The target is 16S rRNA aminocarboxypropyltransferase from Methanocaldococcus jannaschii. Its site for this binder combines helix residues with neighbouring loops.

Target sequence: MITMPKLFIYHANQCNPKKCTSLKMAKMNKAILLKNPYKVPKNSLILNPYAEKALSPEDKEIVEKFGITALDCSWKEAELMFKKFKFKNQRSLPFLVACNPINYGKPCMLSTLEAFIAALYITNFKDEAWDLTSCFKWAETFIKVNYELLERYSNAKNSMEVVEIQQDFLRK

Starting minibinder, 65 residues: RREEILRVLKAFVEEAKRRGEALRIRERGFLFYYDPKSGALVVASANPEDFDIAKELRERVEEEL

Modelled complex:
């Protein structure tokens, strides 16, 4: 049985269509583009860079059942949404290196596409993560550059162990 | 410091070319990755103070490739 987690993007229409990974994913039917904040699935796993809990393999069931949501909007807009809506499953991504052209080589400056690839990979939907790399030529490099980290994160027992892996990597 | 890191990066790139395979290494607070088959070159740092240096060094090495 082939099942793919649903991917949702809340998109505020403020990006270059040629470079915007959110629009490209929607065009290729890889993600569902949402313009109405009330339609964001409140039980889905919400990627929030400031969430206290790091994404880990424990989140596989949430991802499978309810999908993953990315907020492709300004931080001010995202902050307002978090104040207004009570999202149950907020997670931060651990340290990873961006490979998109805008933020190439910068940590934690992931495009929406890279964020979804990482989230799928860490929660052990690795085939689905590789499938997303078809959206842009540079996307395959993201997995390759981060391979050691992604493999270690995907084998972690929980969020605490993900943080430990991150700390061990950054210490060296 | 910038020129020292550049020398290390150039040596790393030459080693990857010599082996004919992608290499990855952590050195002096930077992550280097180079794949001679695809031409992909990554110079990254976890320190925001080093972001401009990383970008500059990557661009300088790419000019020679």
């Amino acid at each position: 049985m082939i099942t793919m987690p649903k991917l949702f993007i809340y998109h505020a229409n403020q990006c270059n269509p040629k470079k915007c990974t959110s629009l490209k994913m929607a065009k290729m039917n890889k993600a569902i583009l949402l313009k109405n904040p009330y339609k964001v699935p409140k039980n889905s796993l919400i990627l929030n860079p400031y969430a206290e809990k790091a994404l880990s393999p424990e989140d596989k069931e949430i991802v499978e059942k309810f999908g993953i949501t990315a907020l492709d909007c300004s931080w001010k807009e995202a902050e307002l949404m978090f104040k207004k809506f009570k999202f149950k499953n907020q997670r931060s991504l651990p340290f990873l290196v961006a490979c998109n052209p805008i933020n190439y080589g910068k940590p934690c400056m992931l495009s929406t596409l890279e964020a979804f690839i990482a989230a799928l990979y860490i929660t052990n939907f690795k085939d689905e993560a590789w499938d997303l790399t078809s959206c842009f030529k540079w996307a395959e490099t993201f997995i390759k550059v981060n391979y050691e980290l992604l493999e270690r994160y995907s084998n972690a027992k929980n969020s605490m162990e993900v943080v430990e892996i991150q700390q061990d990597f950054l210490r060296k | 410091r910038r020129e020292e890191i550049l020398r290390v990066l150039k040596a790393f790139v030459e080693e990857a070319k010599r082996r004919g395979e992608a290499l990855r290494i952590r050195e002096r607070g930077f992550l280097f990755y180079y794949d001679p088959k695809s031409g992909a070159l990554v110079v990254a740092s976890a320190n925001p103070e080093d972001f401009d240096i990383a970008k500059e060094l990557r661009e300088r090495v790419e000019e020679e490739l």

The target's helices supply T141, K144, V145, Y147, D168, F169 and L170, and its loops supply F95, V97, C99, Y104, G105, K106, P107 and K172. Below, residues numbered 95 or higher are the target's, and all others are the binder's.

Every structure and outcome here comes from computed predictions, with nothing measured. Each mutant is compared with its parent, the best design so far. The first parent is the starting design, which has no reliably predicted position on the target.

## R26F and F51L

Can you tell whether R26F in the binder's first strand, with F51L in its second helix, improves or worsens binding?

The pair worsens predicted binding. An aromatic ring replaces a charge at 26 and another ring is lost at 51, but neither design docks convincingly, so contacts cannot explain the decline.

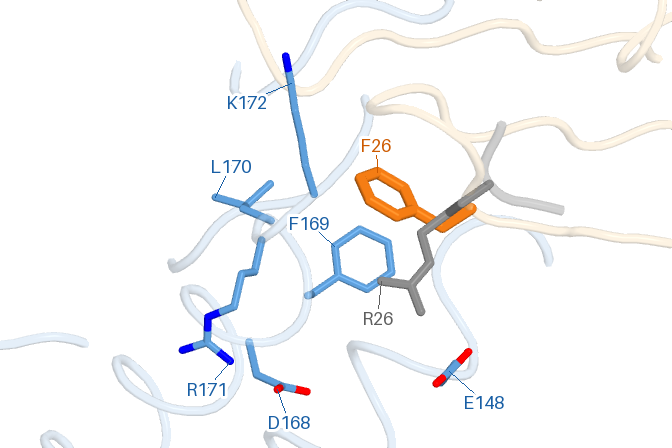
R26F is shown near target F169 and K172, with the old side chain gray, the new one orange and target residues blue. Each close-up shows one of several predicted models, with close polar atoms joined by dashes; the discussion ignores those that don't recur across predictions.

## V42F

Does V42F, in the third strand, improve complementarity with the target?

No, modelled binding worsens. Phenylalanine may need more room than this position offers, though without a dependable pose that is a guess.

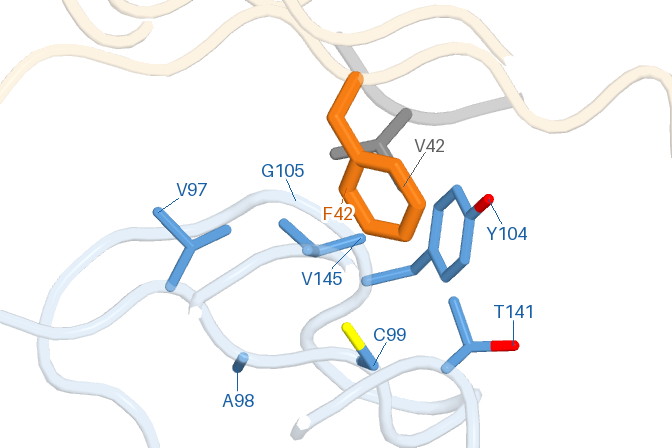
V42F is shown with target V97, Y104 and V145.

## R26K

Does the R26K mutant retain, exceed or fall short of the parent's binding?

It is predicted to retain it. Lysine preserves the positive charge, the placement stays uncertain, and the mutation is not kept.

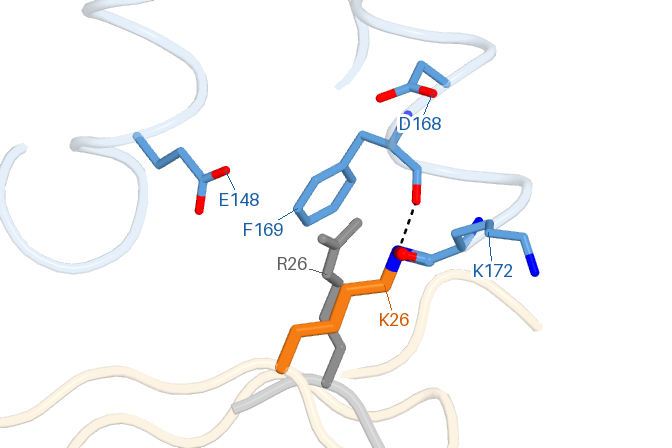
R26K is shown with target D168, F169 and K172.

## R26L and F51D

Do R26L and F51D together improve or worsen binding?

Neither; the prediction is about neutral. Position 26 turns hydrophobic and 51 acidic, with no trustworthy pose to show whether their effects are small or cancel. The parent stays.

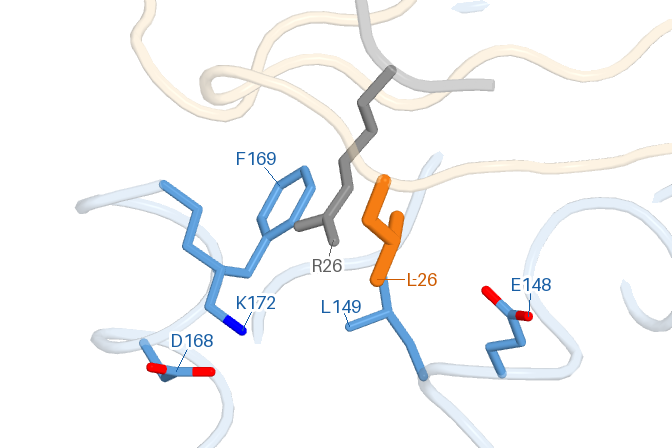
R26L is shown with target E148, L149 and F169.

## F51Q

Does F51Q give a better fit at the interface?

Yes, predicted binding improves, and this mutant becomes the parent. The binder now takes a credible pose, with Q51 resting against target P107. Glutamine can lay its methylene groups on proline while leaving its amide in water, which may suit a partly exposed position.

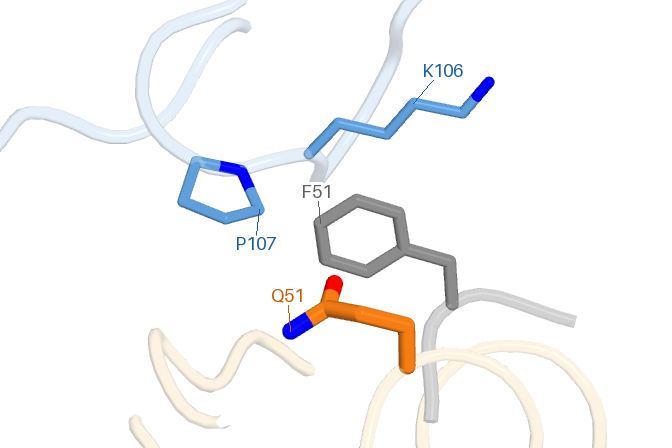
F51Q is shown with target K106 and P107.

## R24I and R26A

With R24I and R26A in its first strand, does the binder match, exceed or fall short of the parent?

It falls short in predicted binding. In the parent, R24 hydrogen-bonds to the backbone of target K144 and leans on Y147, while R26 lies against F169 and K172 and bonds to their backbones. Neither new side chain can donate a hydrogen bond, which may be why the pose becomes uncertain.

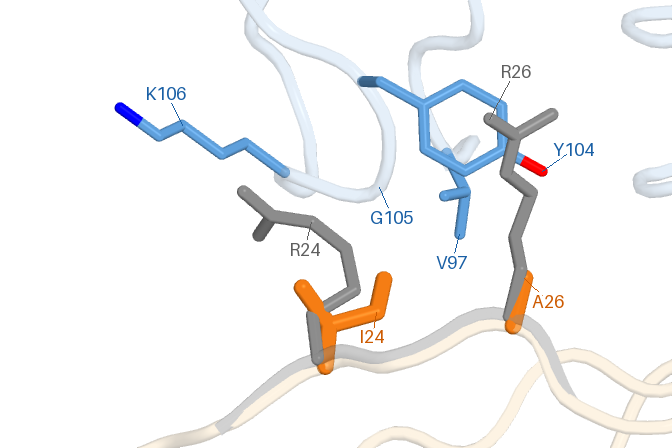
R24I and R26A are shown with target V97, Y104 and K106, the old binder laid onto the new pose.

## R26K, A46F and K55D

Do R26K, the loop mutation A46F and the second-helix mutation K55D improve complementarity?

Yes, modelled binding improves greatly, and all three pass into the new parent. Where A46 reached only target F95, F46 also meets F169 and L170, plausibly filling out a hydrophobic patch. K26 keeps the packing and backbone bond with F169 but lets go of K172. Position 55 has no steady contact before or after, and Q51 gains packing against K106. The new ring is a tempting explanation, but it is never tested alone.

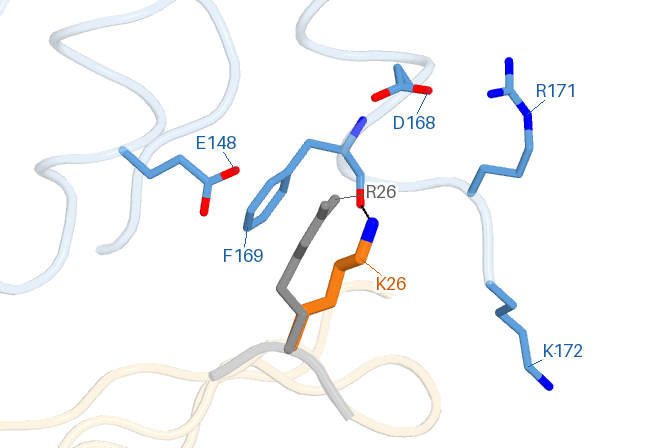
R26K is shown with target F169, R171 and K172.

## R24W and A40I

Can you tell whether R24W, with A40I in the third strand, helps or harms binding?

The pair harms predicted binding severely, leaving no reliable pose. R24 had bonded to the backbone of target K144, and A40 had just grazed Y104. Losing the arginine or crowding position 40 could each contribute.

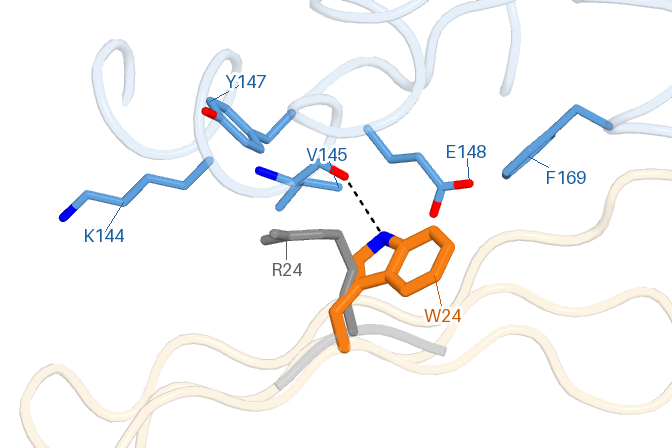
R24W is shown with target K144, Y147 and E148.

## R24F

Does R24F alone retain, exceed or fall short of the parent's binding?

It falls far short in the prediction, and the binder no longer settles clearly on the target. This isolates position 24. Phenylalanine cannot replace arginine's hydrogen bond to the K144 backbone, suggesting that a long, polar donor matters more here than bulk.

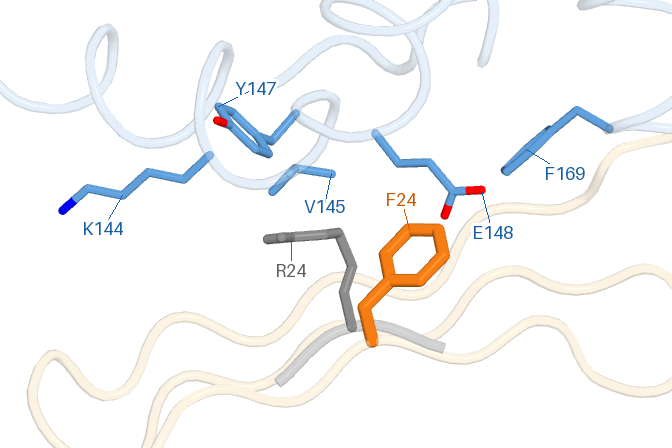
R24F is shown with target K144, V145 and Y147.

## Y33F and S45G

Do Y33F in the second strand and S45G in the third improve the fit?

Yes, computed binding improves greatly, making this the parent. Y33 lay against target K144 and V145, and F33 adds T141, perhaps because the ring sits more snugly without its hydroxyl. Position 45 only brushes P107 either way. Elsewhere, salt bridges form from binder D35 to K144 and from D55 to K106, while Q51 shifts from K106 to P107. The credit cannot be divided between the two mutations.

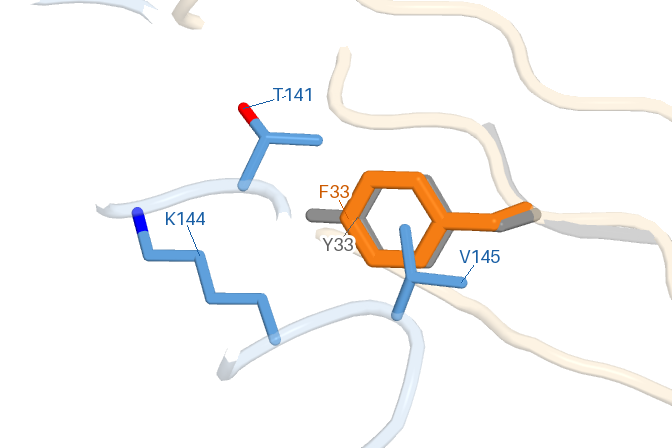
Y33F is shown with target T141, K144 and V145.

## A44Q, Q51H and D55W

Would you expect A44Q, Q51H and D55W to strengthen or weaken binding?

They weaken predicted binding sharply, and the docking becomes doubtful. In the parent, third-strand A44 sits against target V97, Q51 meets P107, and D55 pairs with K106. Glutamine may be too large and polar beside V97, and tryptophan cannot form a salt bridge, but the effects are entangled.

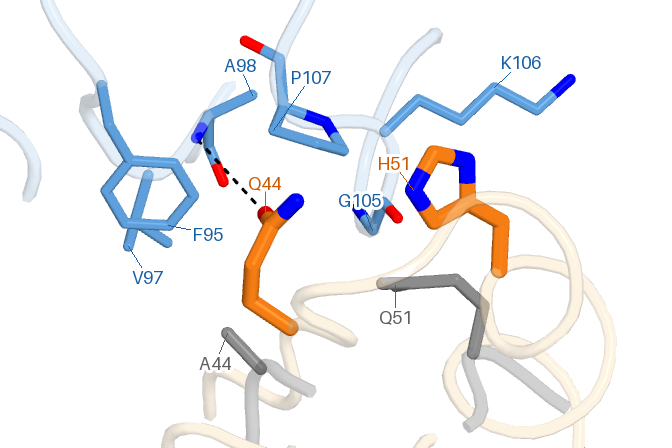
A44Q and Q51H are shown with target V97, K106 and P107.

## A22P and R24M

Does the mutant with A22P and R24M equal, surpass or trail the parent?

It trails in modelled binding. Loop position 22 has no lasting target contact in either form. M24 lies against E148 and F169, giving up arginine's bond to the K144 backbone and its contact with Y147, and binder L31 now reaches F169. The new packing apparently fails to compensate, although proline could also strain the loop.

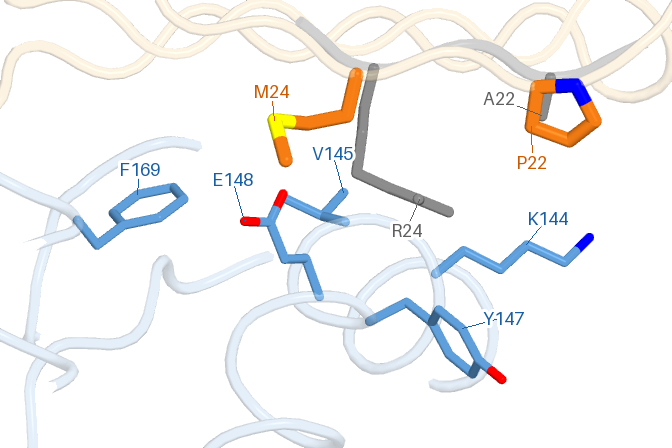
R24M and A22P are shown with target K144, E148 and F169.

## F46L, D52E and E63R

Do F46L, D52E and E63R make the interface more complementary?

No, predicted binding is about unchanged, so the parent stays. L46 holds target F95 and F169 but loses L170, suggesting that a smaller hydrophobic side chain can serve. Helix positions 52 and 63 make no steady contact before or after. Q51 moves from P107 to K106 and bonds to the G105 backbone, while the D55 salt bridge disappears.

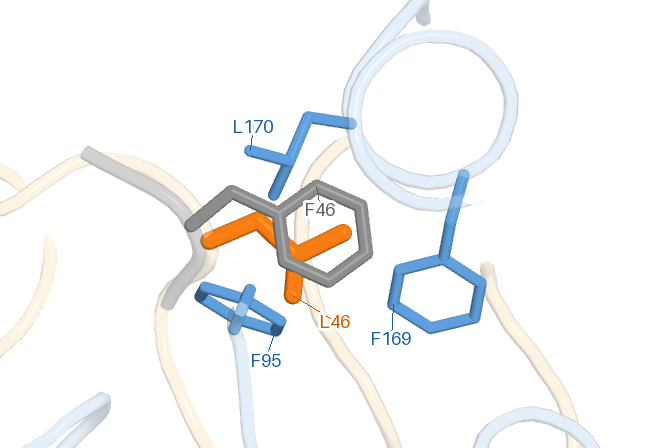
F46L is shown with target F95, F169 and L170.

## G45A, I53L and D55K

Do G45A, I53L and D55K improve or worsen binding?

Neither; they look neutral in the model and are not kept. A45 skims target P107 as glycine did, and helix position 53 still has no steady partner. Reversing the charge at 55 removes the salt bridge to K106, so that bridge seems dispensable. Q51 also leaves P107, though new packing of R24 against V145 may offset these losses.

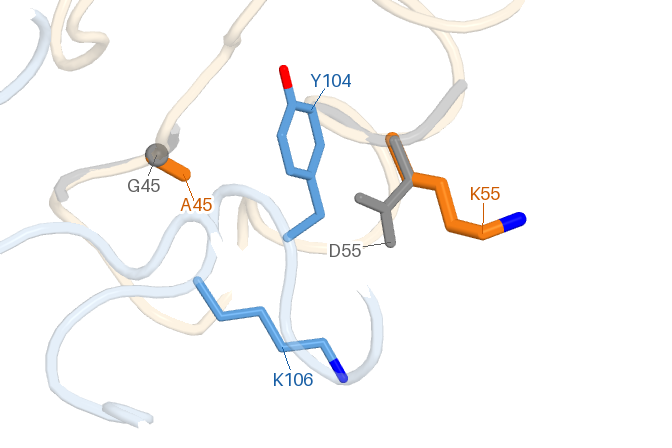
D55K and G45A are shown with target Y104 and K106.

## R24M, K26Q and A40F

With R24M, K26Q and A40F, does binding hold, rise or fall?

It is predicted to fall steeply, with no convincing pose left. The mutant removes the basic side chains that bonded to the backbones of target K144 and F169. It also puts a ring where A40 lightly touched Y104 and T141, so both lost bonds and crowding are plausible causes.

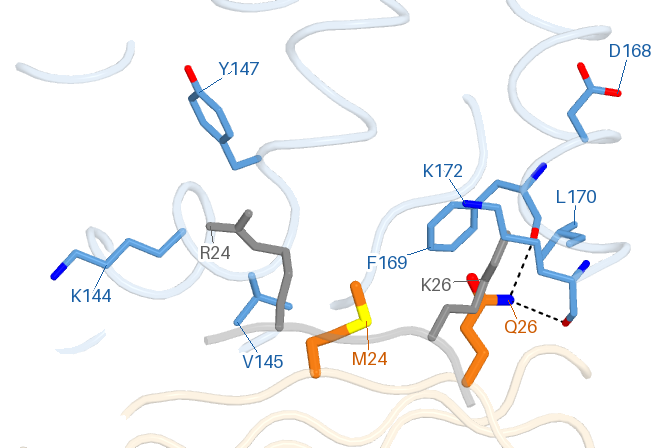
K26Q and R24M are shown with target K144, F169 and K172.

## R24I, G29W and G45F

Do R24I, G29W and G45F improve complementarity?

No, computed binding is much worse. I24 merely grazes target V145, losing the K144 bond and Y147 contact. Loop residue W29 loses glycine's faint touch on K172, and F45 still only brushes P107. Binder E27 gains a salt bridge to K172, A40 settles against T141, and Q51 trades P107 for K106, but A44 leaves V97 and F46 leaves L170. The interface seems to shift into a poorer arrangement.

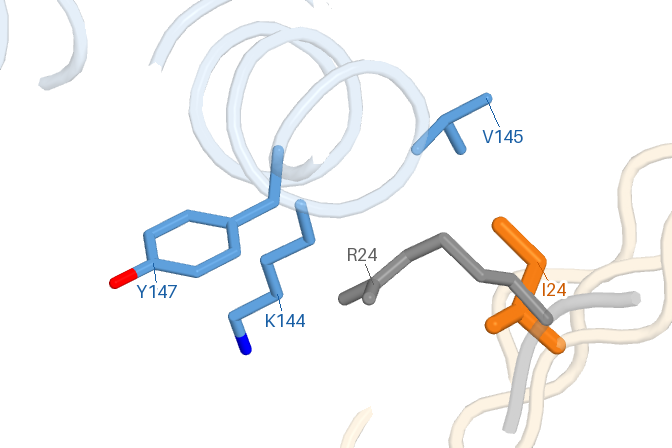
R24I is shown with target K144, V145 and Y147.

## L41Y, G45W and Q51L

Can you tell whether L41Y, G45W and Q51L improve or worsen binding?

They worsen predicted binding greatly, and the placement becomes unreliable. In the parent, third-strand L41 makes a backbone hydrogen bond to target Y104, while G45 skims P107 and Q51 rests on it. Bulkier side chains might push this strand out of position, though no single mutation can be blamed.

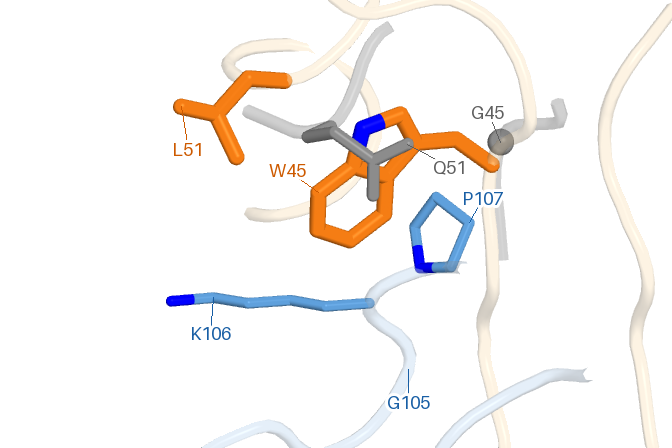
G45W and Q51L are shown with target G105, K106 and P107.

## What the target wants

The best design is the Y33F and S45G mutant, which also inherits F51Q, R26K, A46F and K55D. Its predicted binding is far better than the start's, and its interface is modelled with moderate confidence.

Final sequence: RREEILRVLKAFVEEAKRRGEALRIKERGFLFFYDPKSGALVVAGFNPEDQDIADELRERVEEEL

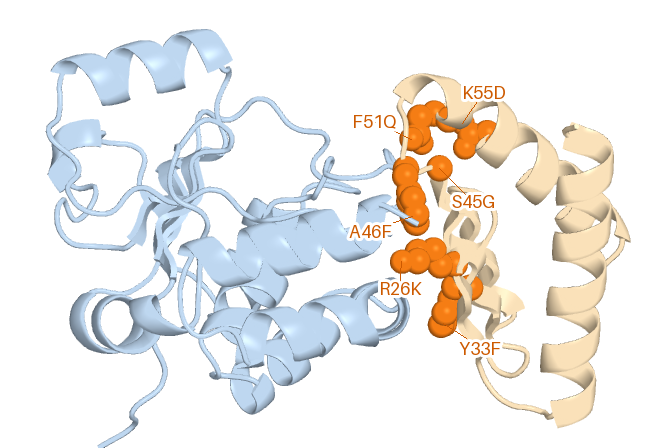
The final complex shows the target in pale blue and the binder in pale orange, with side chains that differ from the start as orange spheres.

The predictions favor long hydrogen-bond donors on the binder's first strand: arginine at 24 for the backbone of target K144, and lysine or arginine at 26 for that of F169. Every mutant lacking R24 fares worse, although only R24F tests it alone.

They also favor hydrophobic packing, with F33 against T141, K144 and V145, and phenylalanine or perhaps leucine at 46 against F95 and F169. Compact side chains suit the third strand, where V42 meets Y104 and V145, A44 meets V97, and L41 makes its backbone bond to Y104. Around these, polar Q51 rests on P107, R58 lies against Y104, and D35 and D55 pair with K144 and K106, the latter pairing apparently optional.

The predictions argue against replacing R24 with a hydrophobic residue and against bulky side chains at 40, 42, 44 or 45, though most of the evidence on bulk comes from combined mutations.